The target is a putative endoribonuclease MazF from Actinomycetes. Its binding site is made largely of loops, with neighbouring strand and helix residues, and the binder is a nanobody (VHH).

Target sequence: MNRGELWTVTGGVYAAKPRPAIIIQDDLFAETDSVVVIPLTTTVTDTPISRVAVPNDETTKITEPSFAMIDKITTVRRSNLGARIGRAPTALLADIERSLMVFLGLAR

Starting nanobody: EVQLVESGGGLVQAGGSLRLSCAASGFTFSDNTMGWYRQAPGKQRVVVASIFEYGYLSYSNSVKGRFTISRDNAKNTVYLQMNSLKPEDTAVYYCAKLPGGTGSTRRDLFTYWGQGTQVTVSS

Backbone model:
């Protein structure tokens, strides 16, 4: 379970409707019981800073174009990560990181 | 002010082709992800295709292999070539400037929409 991987989240609120998520937690913190993820949606919405487009391609391997929900960044238990789907491209991770910094007030 | 103006919609028979264009202004075009979205009557707006500033392309499965998104950064224009059109492709098509990319201001973090162009595919 490494930073930039896409996994299904299958437990808790997602038990009946699994959702793809991107692991954003640094690999230095691999020993934690939970992991920080950003869930994806296919739903189109207009929000101030909450959505980063995620391509459906051979690298991400998601089935439909999706959006990383920056405002829904959360922790999940590692036992609730089901299957590895794919990987976010480096440029996508950079975009997510920048959007997180703005959303969290870390971009000054 | 961000402006997106779609053109090229119309009525076409099934199996036919159309090319949509979107003229963009009010932002640094080459630094931004652009997309085409569509909304059929009584349905939610959905993604059709996106062209990312970092070179990636994304297509909904319903259009993959039939539609091609492209951009001309010199003309600040994004295109959607639509081939092998089906009646289920009938919708209003919207050009969009997507959030993310290299944007450094809060304005670059919103989705901006054009007014839309109608595409009607008859059987």
């Amino acid at each position: 379970m490494n930073r930039g991987e896409l996994w299904t989240v299958t437990g808790g609120v997602y038990a009946a409707k699994p959702r793809p998520a991107i692991i954003i937690q640094d690999d230095l913190f691999a020993e934690t019981d939970s992991v920080v993820v950003i869930p994806l949606t296919t739903t189109v919405t207009d929000t101030p800073i909450s959505r980063v487009a995620v391509p459906n391609d051979e690298t991400t391997k998601i089935t439909e174009p999706s959006f990383a929900m920056i405002d829904k960044i959360t922790t999940v238990r590692r036992s609730n990560l089901g299957a590895r789907i794919g990987r976010a491209p480096t440029a996508l991770l950079a975009d997510i990181e920048r959007s997180l910094m703005v959303f969290l007030g870390l971009a000054r | 002010e961000v402006q997106l103006v779609e053109s090229g919609g119309g009525l076409v028979q099934a199996g036919g082709s159309l090319r949509l264009s979107c003229a963009a202004s009010g932002f640094t075009f080459s630094d931004n992800t652009m997309g085409w979205y569509r909304q059929a009557p009584g349905k939610q707006r959905v993604v059709v295709a996106s062209i990312f500033e970092y070179g990636y392309l994304s297509y909904s499965n319903s259009v993959k292999g039939r539609f091609t998104i492209s951009r001309d950064n010199a003309k600040n224009t994004v295109y959607l070539q639509m081939n092998s059109l089906k009646p289920e492709d009938t919708a209003v098509y919207y050009c969009a400037k997507l959030p993310g990319g290299t944007g450094s201001t809060r304005r670059d973090l919103f989705t901006y929409w054009g007014q839309g162009t109608q595409v009607t595919v008859s059987s």

All structures and binding effects here are computed, and none has been measured. Numbering runs sequentially along each chain, without an antibody scheme. Each mutant is made from, and compared with, the best nanobody so far, called the reference.

## Mutant 1: G100Y

Is G100Y predicted to bind more tightly or loosely than the reference?

Result: Far more loosely. Gly100, in the binder's CDR3 loop, has no steady target contact, yet tyrosine leaves the complex without a reliable model. The ring may be too bulky here.

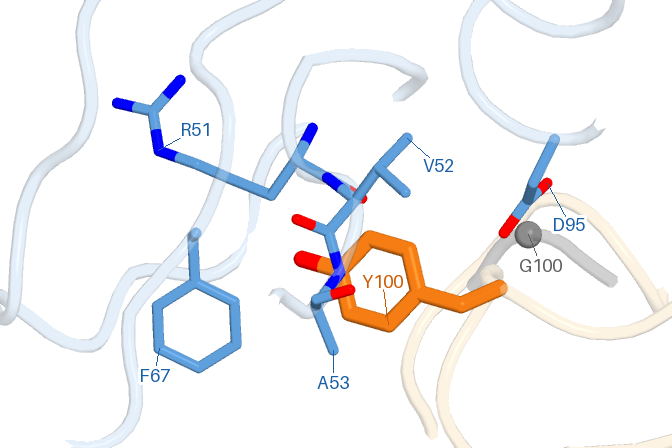
G100Y on the reference pose near target Arg51, Ala53, Phe67 and Asp95, with the old side chain gray, the new orange and target residues blue. These views use one predicted model apiece and draw its polar contacts as dashes; a bond that most other predictions lack is treated as absent in the text.

## Mutant 2: F52Y and G100Y

How is the F52Y, G100Y mutant expected to bind?

Result: Much more weakly than the reference. Binder Phe52, in CDR2, rests against target Ala53 and Pro55, but the mutant cannot be placed with confidence. G100Y alone does the same, so the effect of F52Y is unknown.

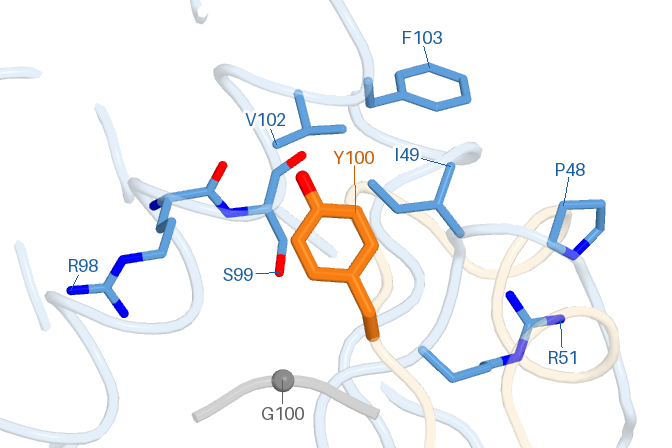
G100Y on the reference pose near target Ile49, Arg51, Arg98 and Val102.

## Mutant 3: F110W

Gain, loss or no change from F110W?

Result: A loss in predicted binding. Phe110 in CDR3 lies against target Pro48, whereas tryptophan meets target Ile49. Binder Leu109 loses its contact with that isoleucine, suggesting that the larger ring displaces it. Binder Tyr54 also loses target Leu92, although binder Asn61 gains a hydrogen bond to target Glu64.

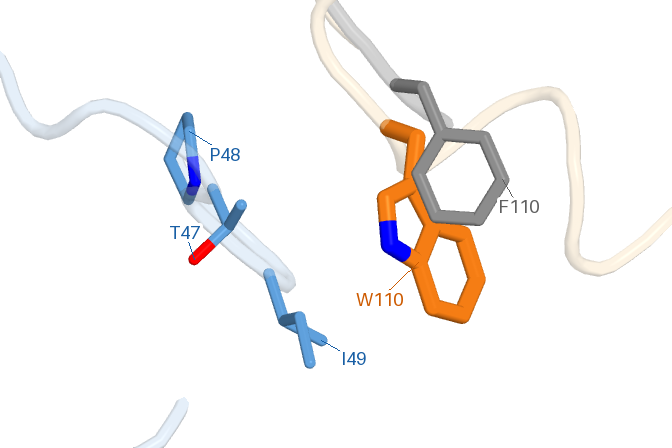
F110W with target Thr47, Pro48 and Ile49.

## Mutant 4: G103Q and R106L

What is the verdict on G103Q with R106L: tighter, looser or the same?

Result: Tighter, by prediction, and both mutations enter the reference. Neither CDR3 position holds a steady target contact before or after, so contacts do not explain the gain, and neither mutation can take the credit alone.

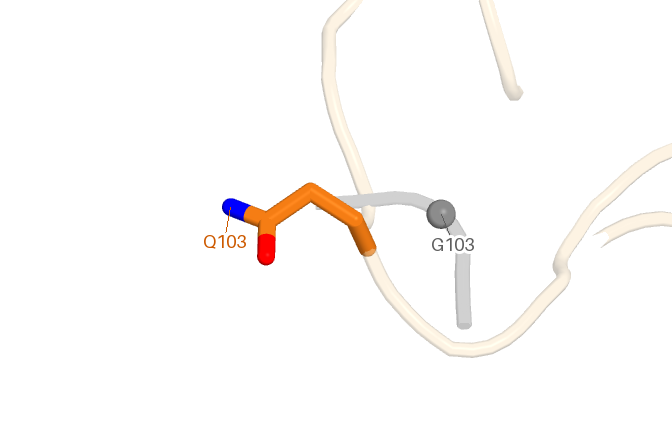
G103Q, with no target residue near enough to draw.

## Mutant 5: F52V

Which is predicted to bind more strongly, F52V or the reference?

Result: The reference, by far. The ring of binder Phe52 covers target Ala53 and Pro55, and with valine no dependable binding arrangement emerges. Valine is also hydrophobic, but probably too short to cover this patch.

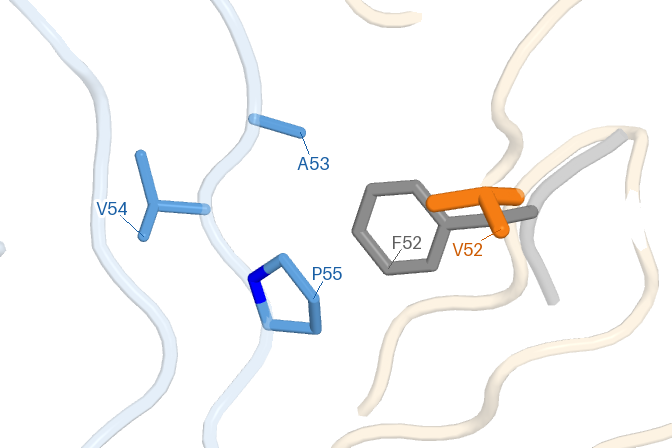
F52V with target Ala53, Val54 and Pro55.

## Mutant 6: S58G

Is S58G a tighter or a looser binder in the model?

Result: Much looser. Ser58 in CDR2 touches target Pro55 and hydrogen-bonds to target Asn56, including its backbone. The glycine mutant has no convincing docked position, plausibly because it lacks the hydroxyl and makes the backbone more flexible.

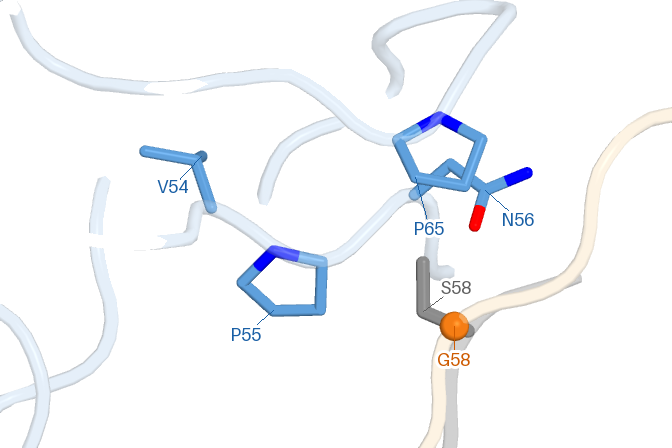
S58G with target Pro55, Asn56 and Pro65.

## Mutant 7: Y56S

How does Y56S bind compared with the reference?

Result: It is predicted to bind more tightly and becomes the reference. Tyr56 in CDR2 lies against target Pro55, Asp57 and Pro89. Serine keeps Pro55, gives up Pro89 and hydrogen-bonds to Asp57. A short hydroxyl side chain seems to suit this carboxylate better than a ring does.

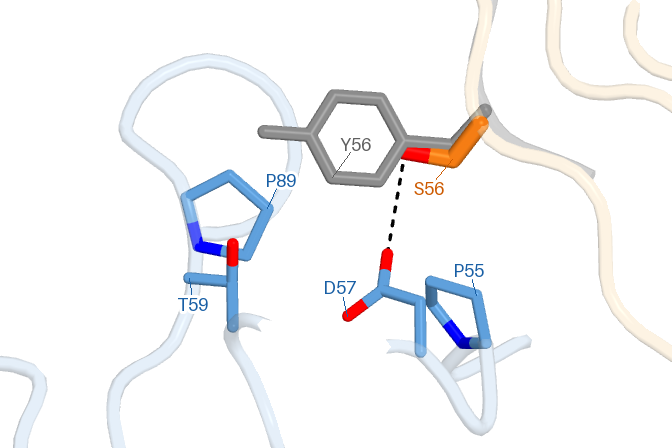
Y56S with target Pro55, Asp57 and Pro89.

## Mutant 8: F52V and Y59N

Do F52V and Y59N bring a gain, a loss or no change?

Result: A large predicted loss. In the reference's CDR2, Phe52 covers target Ala53 and Pro55, and the backbone of Tyr59 hydrogen-bonds to target Asn56. The mutant yields no trustworthy complex. F52V was already damaging alone, so Y59N cannot be judged.

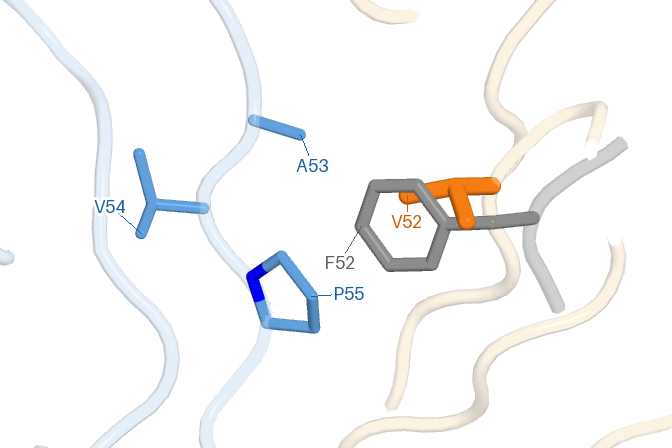
F52V in the double mutant, with target Ala53, Val54 and Pro55.

## Mutant 9: Y54G

Tighter, looser or the same with Y54G?

Result: Far looser, as computed. Tyr54 in CDR2 leans on Ala91 and Leu92 of a target helix, while glycine makes no lasting contact. Binder Ser56 also loses target Pro55 and Asp57, so the ring probably helps position its loop.

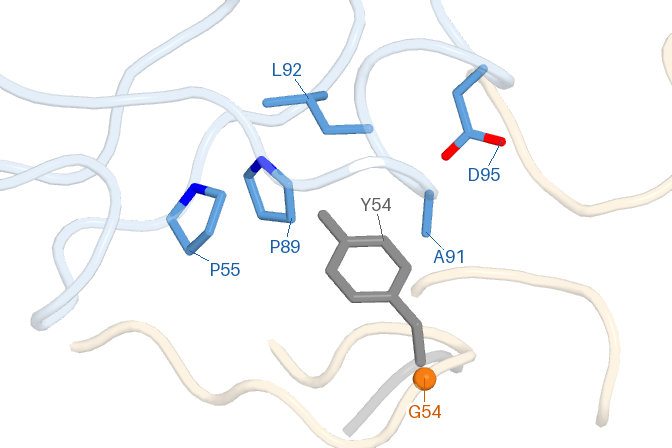
Y54G with target Pro89, Ala91 and Leu92.

## Mutant 10: Y54N

Which ranks higher in predicted binding, Y54N or the reference?

Result: The reference, by a wide margin. Asparagine also loses target Ala91 and Leu92, and binder Ser56 again loses its partners. New contacts elsewhere, including a salt bridge from binder Arg45 to target Asp46, do not compensate. This helix surface apparently needs a broad, largely nonpolar partner.

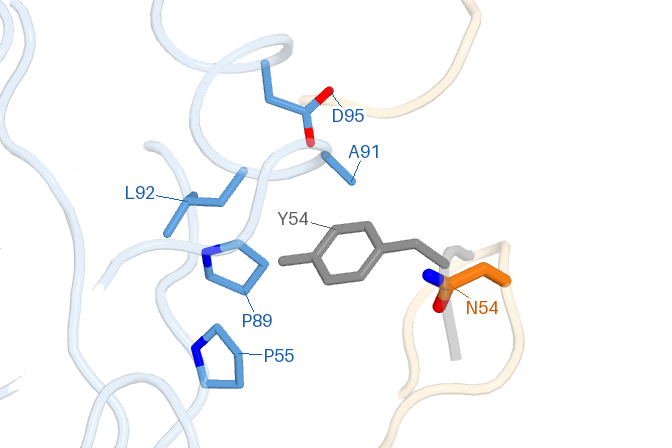
Y54N with target Pro89, Ala91 and Leu92.

## Mutant 11: F52R and L57V

Do F52R and L57V together tighten or loosen modelled binding?

Result: They loosen it greatly. In CDR2, Phe52 covers target Ala53 and Pro55, while Leu57 only grazes target Pro55, Asn56 and Asp57. The mutant has no reliable placement. A charge on the nonpolar patch is a likely cause, but neither mutation is tested alone.

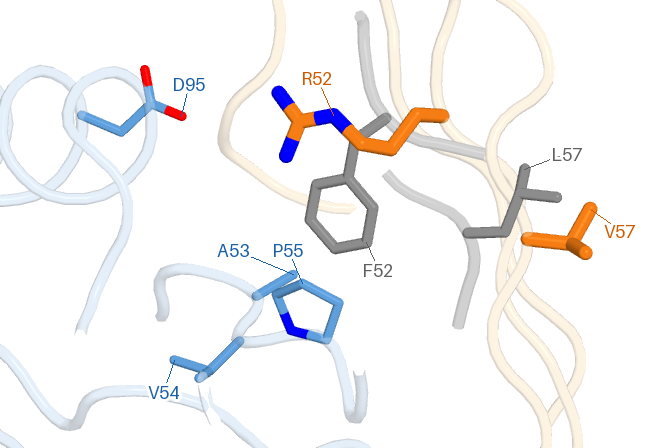
F52R and L57V with target Ala53, Pro55 and Asp95.

## Mutant 12: S58M

How is S58M expected to bind relative to the reference?

Result: Far more weakly. Methionine keeps target Pro55 and reaches Pro65, but forfeits serine's hydrogen bonds to target Asn56. Contacts form elsewhere, while binder Ser56 loses its partners and binder Val47 loses target Phe67. Together with S58G, this suggests that the small hydroxyl side chain matters.

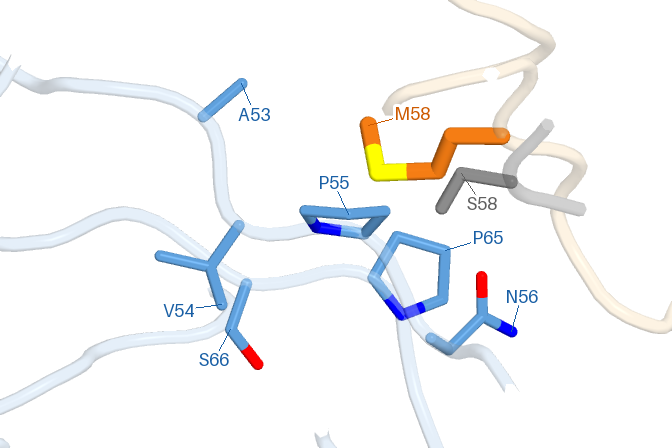
S58M with target Pro55, Asn56 and Pro65.

## Mutant 13: G100T

Gain, loss or no change from G100T?

Result: Essentially no predicted change, so glycine stays. Both residues merely brush target Asp95, and a salt bridge from binder Arg45 to target Asp46 brings no evident benefit. The position seems to have room for threonine, though not for the tyrosine tried earlier.

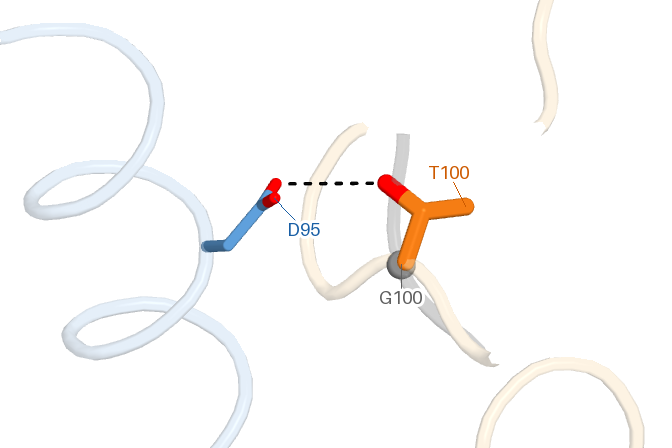
G100T with target Asp95.

## Mutant 14: E53Y

What is the verdict on E53Y?

Result: Tighter predicted binding, making this the reference. Glu53 in CDR2 holds a negative charge close to target Asp95. Tyrosine instead hydrogen-bonds to that aspartate and rests against it and target Ala91, while binder Tyr54 gains target Pro89. Relief of repulsion and the new contacts probably both contribute.

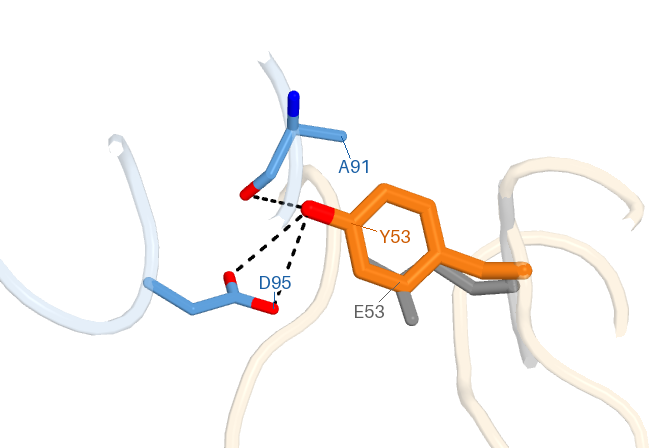
E53Y with target Ala91 and Asp95.

## Mutant 15: L109Y

Which binds more strongly in the model, L109Y or the reference?

Result: Neither; they look equivalent, and leucine stays. Leu109 in CDR3 touches target Ile49 and Val102 and shares a backbone hydrogen bond with Ile49. Tyrosine keeps these and adds target Arg98 and Ser99, but binder Tyr54 loses target Leu92, perhaps offsetting the additions.

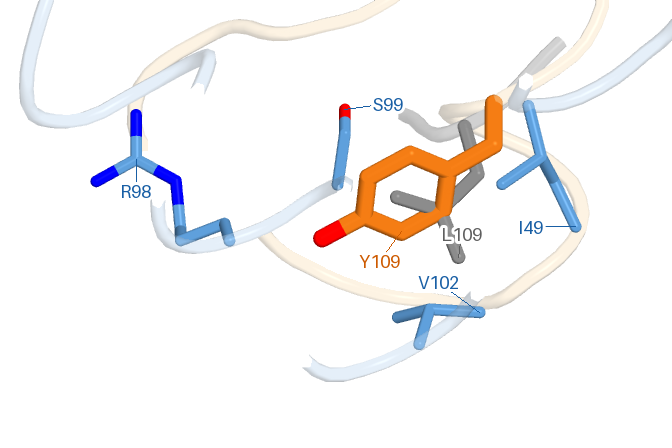
L109Y with target Ile49, Arg98, Ser99 and Val102.

## Mutant 16: L109F

Is L109F a tighter or a looser binder?

Result: Neither; predicted affinity roughly matches the reference, which stands. Phenylalanine keeps target Val102 and trades Ile49, backbone bond included, for target Arg98 and Ser99. Binder Tyr53 gains a hydrogen bond to that arginine. This patch seems to accept several large hydrophobic side chains.

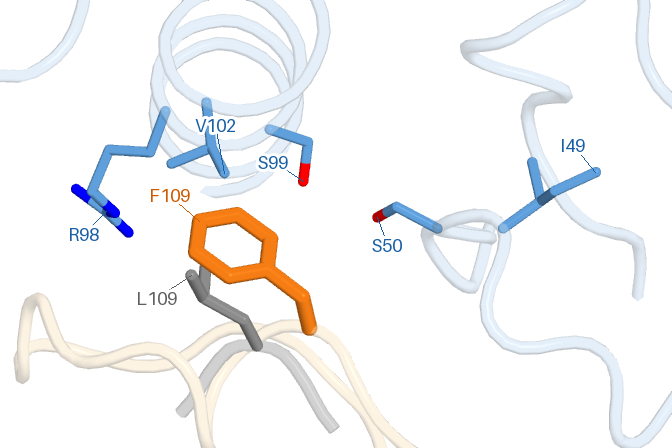
L109F with target Ile49, Arg98, Ser99 and Val102.

## Mutant 17: G101D

How does G101D bind compared with the reference?

Result: About equally, by prediction, so it is not kept. The backbone of Gly101 in CDR3 hydrogen-bonds to target Arg98, which aspartate only skims despite its opposite charge. Binder Tyr53 gains a hydrogen bond to that arginine, while binder Tyr54 loses target Leu92 and binder Leu109 loses its backbone bond to target Ile49. These shifts may roughly cancel.

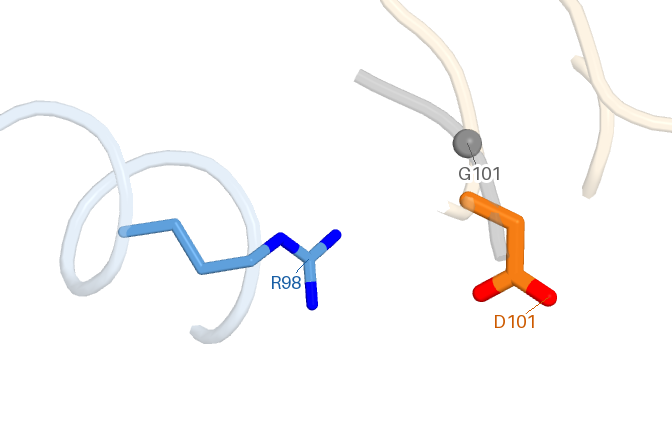
G101D with target Arg98.

## The overall best design

The best design carries E53Y, Y56S, G103Q and R106L. It has a confidently modelled interface and is predicted to bind far better than the start.

Final sequence: EVQLVESGGGLVQAGGSLRLSCAASGFTFSDNTMGWYRQAPGKQRVVVASIFYYGSLSYSNSVKGRFTISRDNAKNTVYLQMNSLKPEDTAVYYCAKLPGGTQSTLRDLFTYWGQGTQVTVSS

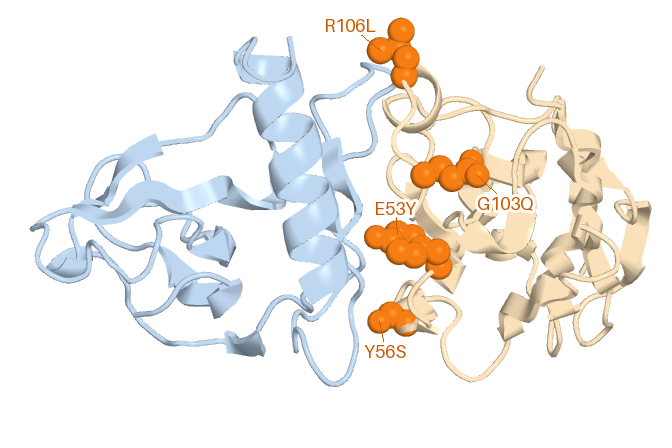
The final complex, target pale blue and binder pale orange, with side chains that differ from the start as orange spheres.

## What this target wants

The predictions favor a CDR2 that combines rings with small polar side chains. Binder Phe52 covers target Ala53 and Pro55, binder Tyr54 covers target Pro89, Ala91 and Leu92, and binder Tyr53 offers target Asp95 an uncharged hydrogen bond donor. Binder Ser56 and Ser58 hydrogen-bond to target Asp57 and Asn56, respectively.

In the framework, Tyr37 and Val47 meet the target's nonpolar Val44, Pro65 and Phe67, and Asn61 bonds to target Thr63 and Glu64, though no mutant tests these positions. In CDR3, the predictions accept leucine or an aromatic at 109, prefer phenylalanine to tryptophan at 110, and favor Gln103 with Leu106 for unclear reasons.

They argue against removing the binder's rings at 52 or 54, replacing Ser58, putting tyrosine at 100, or facing target Asp95 with a negative charge at binder position 53.